# Minibinder interface review: D-aminoacyl-tRNA deacylase

The target was D-aminoacyl-tRNA deacylase from *Alteromonas mediterranea*, an enzyme that removes D-amino acids from mischarged tRNAs. All structures and binding effects here came from computation, and none was measured.

Target sequence: MIGLIQRVSEANVTVAGEVIGEIGKGMLVLLGVEKEDGDAEIEKLANKLCRYRMFSDEDGKMNLNIEQVGGEILVVSQFTLVADTQKGNRPGFSRGATPEHGEAIYKKFVHALRAKGMAVSTGEFGADMQVGLVNDGPVTFHFNV

Starting design: GRVLSKEDLNKFLIAVKIALEIAGPGEEVSLPFNEPVEKSDEKVEVFTFDVNGRKVTIYFIDDGKNKTIKYEIS

This is the structural model for those sequences.
């Protein structure tokens, strides 16, 4: 399971000219779901995001996590991943993650964050989304669990 | 959602990371999601983002011998 995390002062998701999700101060999460992702990967990434110290304290040091600053999370799923087909040279559909698997894991991930007490907004899985954000410094993280 | 290889997802995330690194503090970034990867030919893949009103174009170039990443701001 892949997460690209950007610290933001605000972010939103627009579909067909309408804002469908928005946050203030917090993090934008670009989620990539892999074929083998399940409950273990969901829990590992959700725990990591909630505990990771990426917010400045009173001294300007990144000692605070998202919960400590009352931050919000915007979760956007980019794409359904397809497993590598290097073991089979068949034309057509590869033996990868399906859109149904990608959406199911995405929804479970959002639920796991909310169950931890996080304020979570989402995009629309599979839609043509436009994501806008205001950068809150050069604080970008890439997790692969 | 669109169906992508792991390689294509990694390219998109690298391109997004480049755009976010170009963005200064307080700058606005616009990321079109589920936009098809633009290809000028089989050896070049292109991503385009808006960073604070500027167009950031990221090129993934594979000439069969070397893989190169380049970007331009316009």
């Amino acid at each position: 399971m892949i997460g690209l995390i950007q610290r933001v002062s605000e972010a939103n998701v627009t579909v067909a000219g309408e804002v469908i999700g928005e946050i203030g101060k917090g993090m934008l999460v670009l989620l990539g779901v892999e074929k083998e992702d399940g409950d273990a990967e969901i829990e590992k990434l959700a725990n990591k995001l909630c505990r990771y110290r990426m917010f400045s304290d009173e001294d300007g040091k990144m000692n605070l996590n998202i919960e400590q600053v009352g931050g919000e999370i915007l979760v956007v799923s980019q794409f359904t991943l397809v497993a590598d087909t290097q073991k089979g040279n068949r034309p057509g559909f590869s033996r990868g993650a399906t859109p149904e698997h990608g959406e199911a894991i995405y929804k479970k991930f959002v639920h796991a964050l909310r169950a931890k007490g996080m304020a979570v907004s989402t995009g629309e899985f599979g839609a043509d989304m436009q994501v806008g954000l205001v950068n809150d410094g050069p604080v970008t993280f890439h997790f692969n669990v | 959602g669109r169906v992508l290889s792991k390689e294509d997802l990694n390219k998109f995330l690298i391109a997004v990371k480049i755009a976010l690194e170009i963005a200064g503090p307080g700058e606005e970034v616009s990321l079109p999601f589920n936009e098809p990867v633009e290809k000028s030919d089989e050896k070049v893949e292109v991503f385009t983002f808006d960073v604070n009103g500027r167009k950031v174009t990221i090129y993934f170039i594979d000439d069969g011998k070397n893989k190169t990443i380049k970007y331009e701001i316009s």

The 74-residue binder began with its first strand paired against the target's, making backbone hydrogen bonds from G26, E27, V29, L31 and F33 to target N135, L133, V131 and M129. Its first helix laid L9, F12, L13, V16 and L20 across target F79, Q78, L4, Q6 and L133. Near the N-terminus, R2 formed a salt bridge with target D128.

Each step was compared with the parent, the best design up to that point. Residues belong to the binder unless marked as the target's.

## The helix face and its neighbours

Step 1 introduced V3Y/L13F/L31I, and predicted affinity increased. L13 had rested on target L4, whereas the phenylalanine also reached target I2, G3, L30 and H142, plausibly filling a largely nonpolar patch. Y3 lay against target T80, V82 and P99, where valine had only grazed T80, and I31 kept its backbone bond to target V131. The three were carried forward together, their separate contributions unknown.

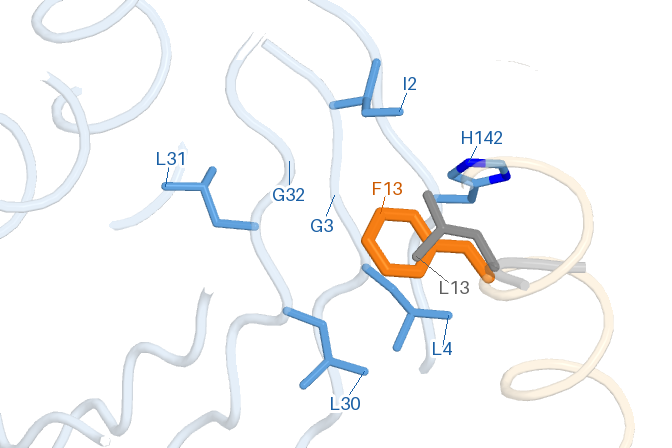
L13F beside target I2, L4, L30 and H142, with the old side chain in gray, the new one in orange and target residues in blue. Only one of the repeated predictions is pictured each time, with dashes for its possible hydrogen bonds; the text counts only contacts that most of the models share.

With L9R/F13E/P25L in step 2, the modelled interface deteriorated sharply, and no reliable pose emerged. In the parent, L9 sat against target I2, F79 and L81, F13 covered its patch, and P25 made little contact. Burying charges in place of hydrophobic side chains was a likely cost.

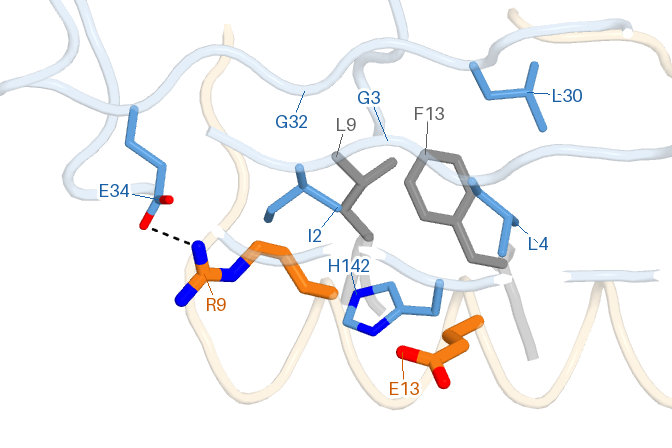
F13E and L9R near target I2, L4, L30 and E34.

Step 3, R2N/I14M/G26A/E28A, underperformed badly in silico. Its placement was uncertain, leaving only the old contacts to interpret. Asparagine could not retain R2's salt bridge to target D128, and alanine may have constrained the backbone where G26 bonded to target N135. I14 and E28 had been peripheral.

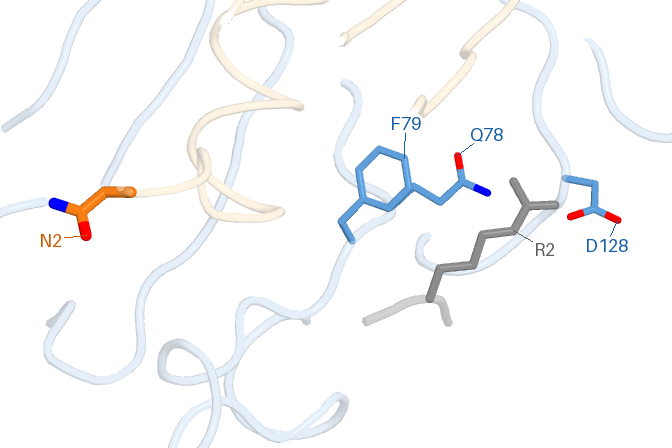
R2N laid onto the parent's pose, near target Q78, F79 and D128.

Predicted affinity decreased steeply in step 4, with Y3H/E7A/F12L, and the binder could not be placed dependably. E7 had made no lasting contact, but Y3 had covered target T80, V82 and P99, and F12 had leaned on target F79. Smaller side chains may have covered those surfaces less well.

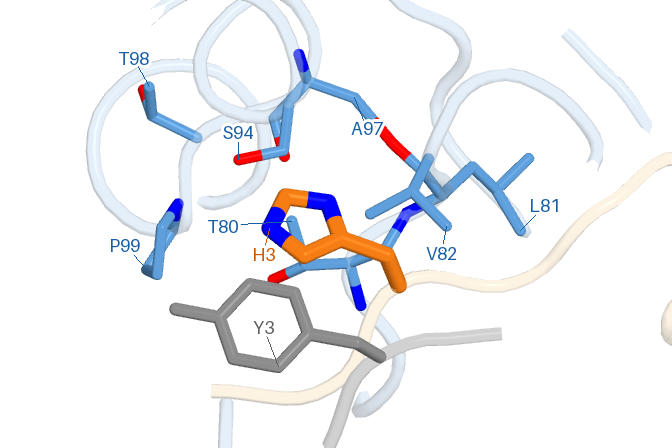
Y3H superimposed on the parent's pose, beside target T80, V82 and P99.

## The paired strand and the N-terminal loop

Step 5 made a single mutation, F33M, and the modelled interface improved. Methionine kept the ring's contacts with target L30, V76, Q78 and M129, along with the backbone bond to M129. It added target V131 but lost a backbone hydrogen bond to target Q78. A flexible hydrophobic chain probably fitted this pocket better than a rigid ring. M33 was adopted even though R2's salt bridge disappeared, so that bridge was evidently dispensable.

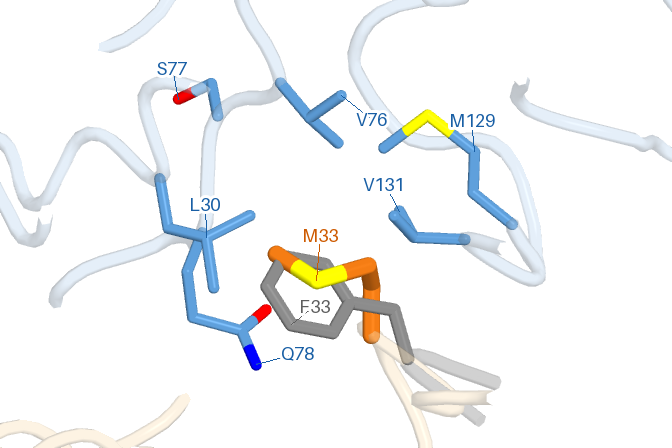
F33M among target L30, V76, Q78, M129 and V131.

L4M/N10R/E28K/S40P, in step 6, outperformed the parent in silico and replaced it. L4 had touched target Q78, whereas M4 lay on target F79 and T80 and made a backbone bond with target G96. K28 settled against target V134, while R10 and P40 had no steady partners.

The N-terminus also gained backbone bonds, from G1 to target D84 and from Y3 to target V82, although K6 lost its salt bridge to target E34. The better-anchored loop may explain the gain, but no single mutation could be credited.

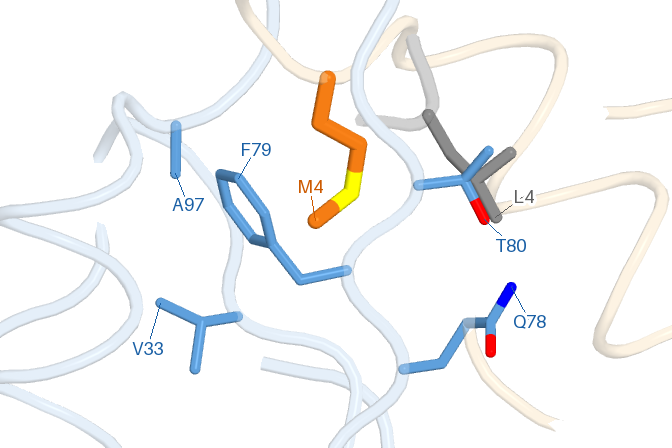
L4M near target Q78, F79, T80 and A97, with the old binder laid onto the new pose.

In step 7, S5A left predicted affinity essentially unchanged. Serine had skimmed target T80, V82, S94 and G96, and alanine rested against target F93. That small nonpolar contact brought no evident benefit, and S5 stayed.

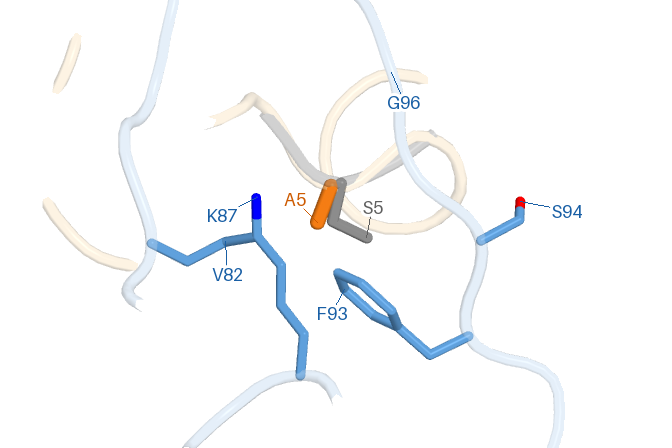
S5A beside target V82, F93, S94 and G96.

Step 8 combined S5T/E7N/L20R/P32M, and the modelled interface deteriorated severely, leaving no trustworthy pose. S5, E7 and P32 had touched the target only lightly, but L20 had nestled among target L4, Q6, L133 and T140. A long, charged arginine in that compact site was the leading suspect.

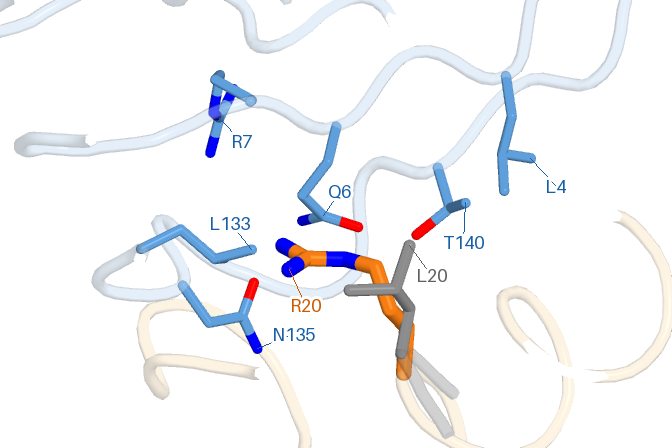
L20R placed on the parent's pose, near target L4, Q6, L133 and T140.

## The rim and the helix core

Predicted affinity increased with V16A/S30I/V37P/K39Y in step 9. K39 had lacked a steady partner, while tyrosine lay against target Q86, K87 and R90, whose long side chains can cradle an aromatic ring. I30 exchanged serine's hydrogen bond to target Q130 for packing against it, and P37 remained marginal.

A16 withdrew from target L4, yet F12 and I31 both gained contact with target L30, perhaps because the smaller residue let its neighbours settle. All four mutations entered the parent.

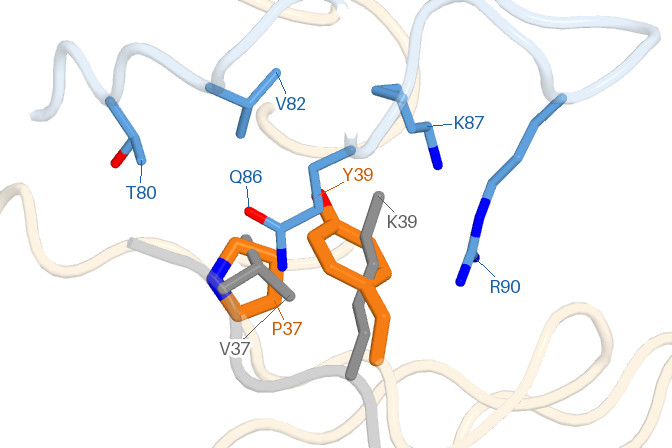
K39Y and V37P with target T80, Q86, K87 and R90.

Step 10, E7P/F13H/K17R/I30M, caused a large decrease in predicted affinity. Histidine hydrogen-bonded to the target L30 backbone but packed only against target I2, giving up F13's contacts with target L4, L31, G32 and Q78. As in step 2, a polar residue seemed ill-suited here.

Proline erased E7's contacts with target F93 and S94, including hydrogen bonds to the serine, and G1's backbone pairing with target D84 was lost. R17 kept lysine's partners, target L4 and H142, while M30 moved from target Q130 to G132.

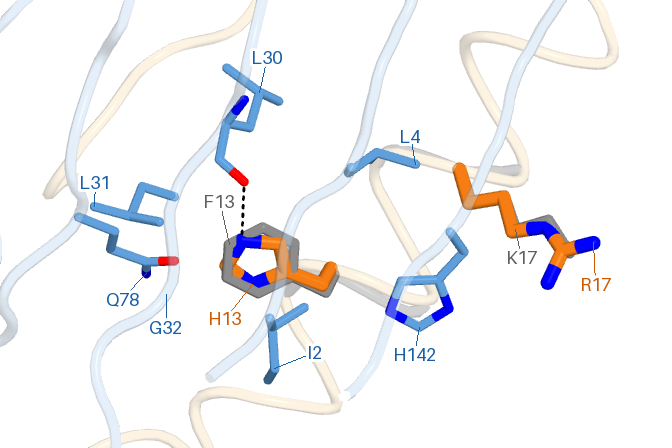
F13H and K17R near target I2, L4, L30 and H142.

F12H/P25A/G26S underperformed in silico at step 11. H12 still touched target Q78 but no longer reached target L30, and A25 gave up most of proline's contact with target G137. S26 preserved the backbone bond to target N135, although A23 stopped packing there. Looser packing at either site could account for the decline.

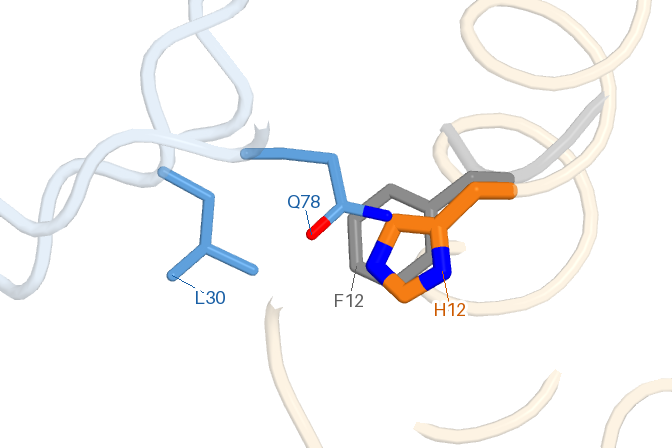
F12H beside target L30 and Q78.

The modelled interface held level with E35K/K43N/V44T in step 12, and the parent was retained. Position 35 only brushed target Q78 and T80 with either charge, position 43 stayed out of contact, and T44 lost a faint touch on target R90. These sites probably lay too far out to matter much.

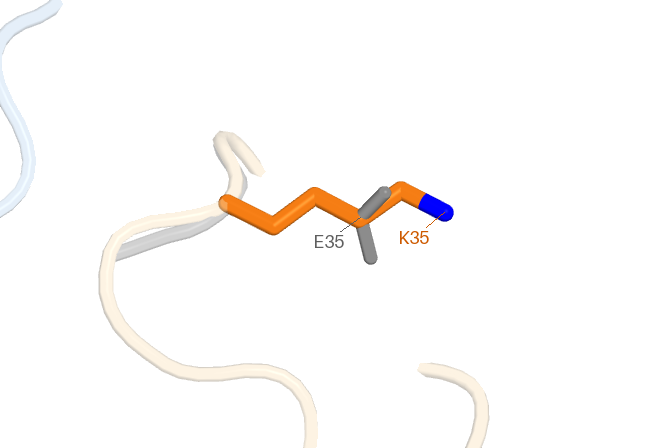
E35K, with no target residue near enough to be drawn.

Step 13 brought A16P/L20F/I31L/E45P, and the modelled interface deteriorated greatly. P16 pressed against target L4 and L30, and F20 added target L28 and L30 to leucine's partners. However, the pose shifted, L31 lost packing against target L30, and G1 and R2 lost hydrogen bonds to target D84 and L81. P45 shed only a glancing contact with target K87. A proline within the helix and a bulkier residue at 20 may have displaced the binder, outweighing the added contacts.

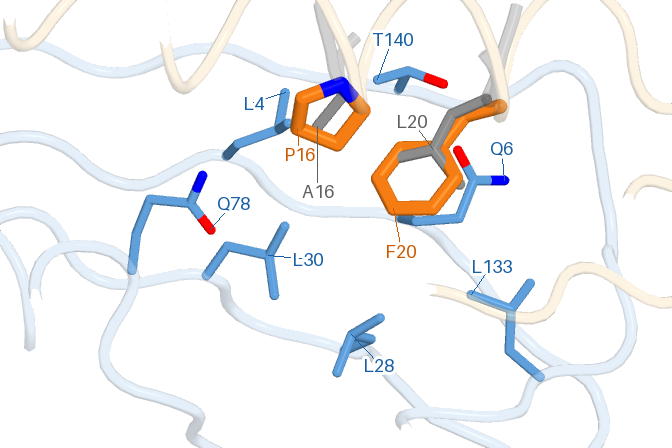
L20F and A16P among target L4, Q6, L28, L30 and L133.

## The N-terminal loop and its surroundings

Step 14, Y3F/R10K/E42N/E45Q, performed on a par with the parent in silico and was not adopted. F3 kept the backbone bond to target V82 and still lay on target D84, F93 and R95, but lost packing against target V82 and K87. The salt bridges from position 10 to target E34 and from D8 to target K87 vanished, perhaps offset by K6's new contacts with target R95 and G96. N42 and Q45 remained at the fringe.

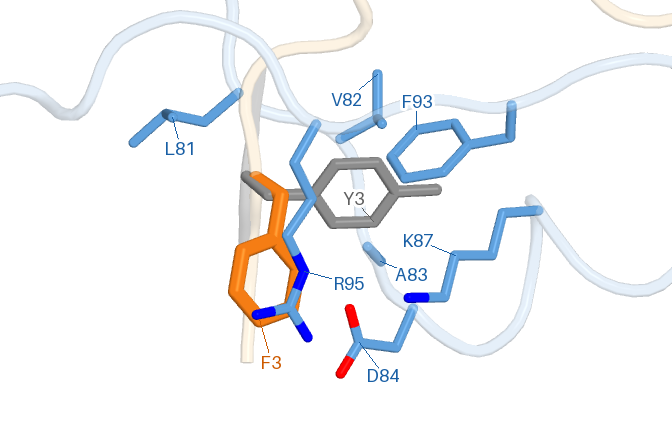
Y3F near target V82, D84, K87, F93 and R95.

With Y3Q/K6R/L20N in step 15, predicted affinity decreased. Q3 left tyrosine's site and its backbone bond to target V82, instead touching target F79 and hydrogen-bonding to the target G96 and T98 backbones. Of leucine's partners, N20 retained only target Q6. R6 kept its backbone bond to target S94 and gained salt bridges to target E34 and E36, which apparently could not repay those losses.

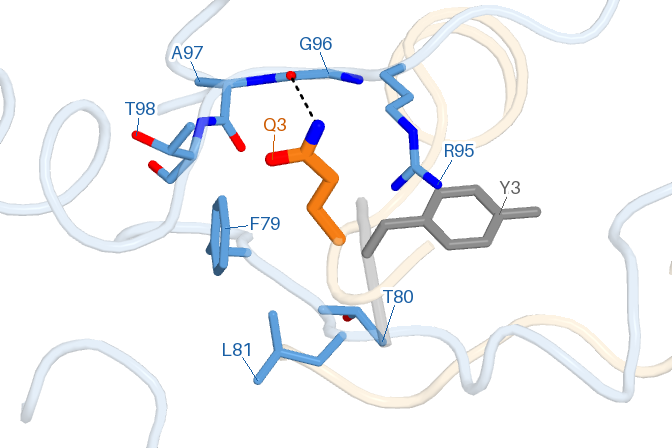
Y3Q near target F79, T80, G96 and T98.

Y3V/R10E/E27D/I30T made no appreciable difference to predicted affinity in step 16, so the parent stood. V3 preserved the backbone bond to target V82 and packing on target D84 and F93, suggesting that a ring was optional. D27 still bonded to target N135. E10 placed a like charge near target E34 and T30 loosened contact with target Q130, and the contacts did not explain why these cost so little.

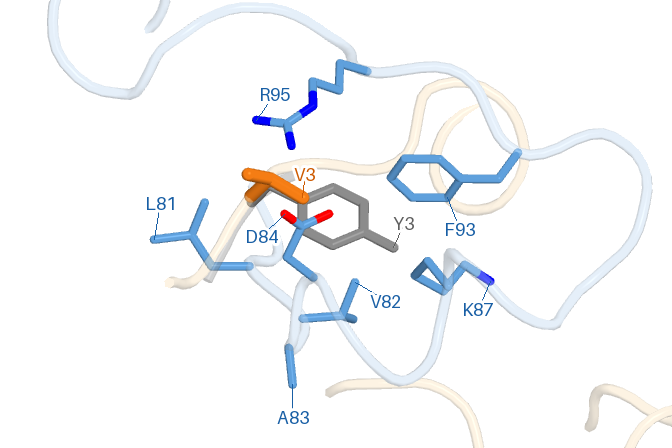
Y3V beside target V82, D84 and F93.

## The whole interface

The best design came from step 9 and combined the mutations of steps 1, 5, 6 and 9. It far outperformed the starting design in silico, with a confidently predicted interface.

Final sequence: GRYMSKEDLRKFFIAAKIALEIAGPGEKVIIPMNEPPEYPDEKVEVFTFDVNGRKVTIYFIDDGKNKTIKYEIS

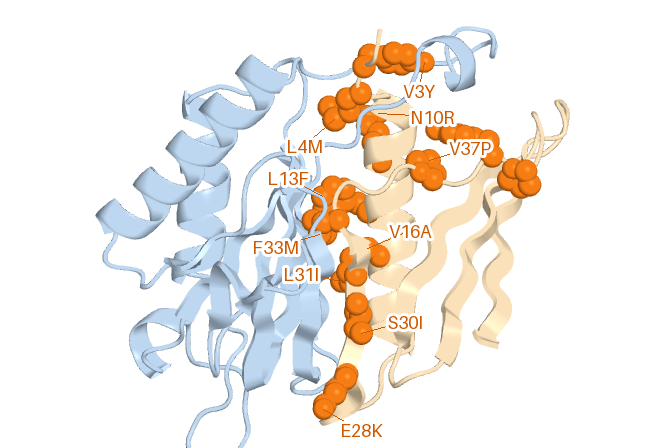
The final complex, with the target in pale blue, the binder in pale orange and side chains that differ from the start as orange spheres.

The predictions favor a binder that pairs its strand with target M129 to N135 and covers the adjoining nonpolar surface. That means phenylalanines at 12 and 13 around target L30, leucine at 20 beside target L4 and L133, and methionine at 33 against target V76 and V131. Only that methionine's benefit was isolated, so the other preferences rest on grouped mutations.

They also favor an N-terminal loop bonded to the backbone of target V82, D84 and G96, with tyrosine, phenylalanine or valine at 3 and methionine at 4. Tyrosine at 39 suits the rim at target Q86, K87 and R90. Individual salt bridges appeared expendable, and positions 35 and 42 to 44 were tolerant.

The models argue against polar or charged residues at 9, 12, 13 and 20, histidine or glutamine at 3, extra bulk at 20, and prolines at 7 or 16 in the helix. Every variant that replaced G26 also fared worse, so it is best kept.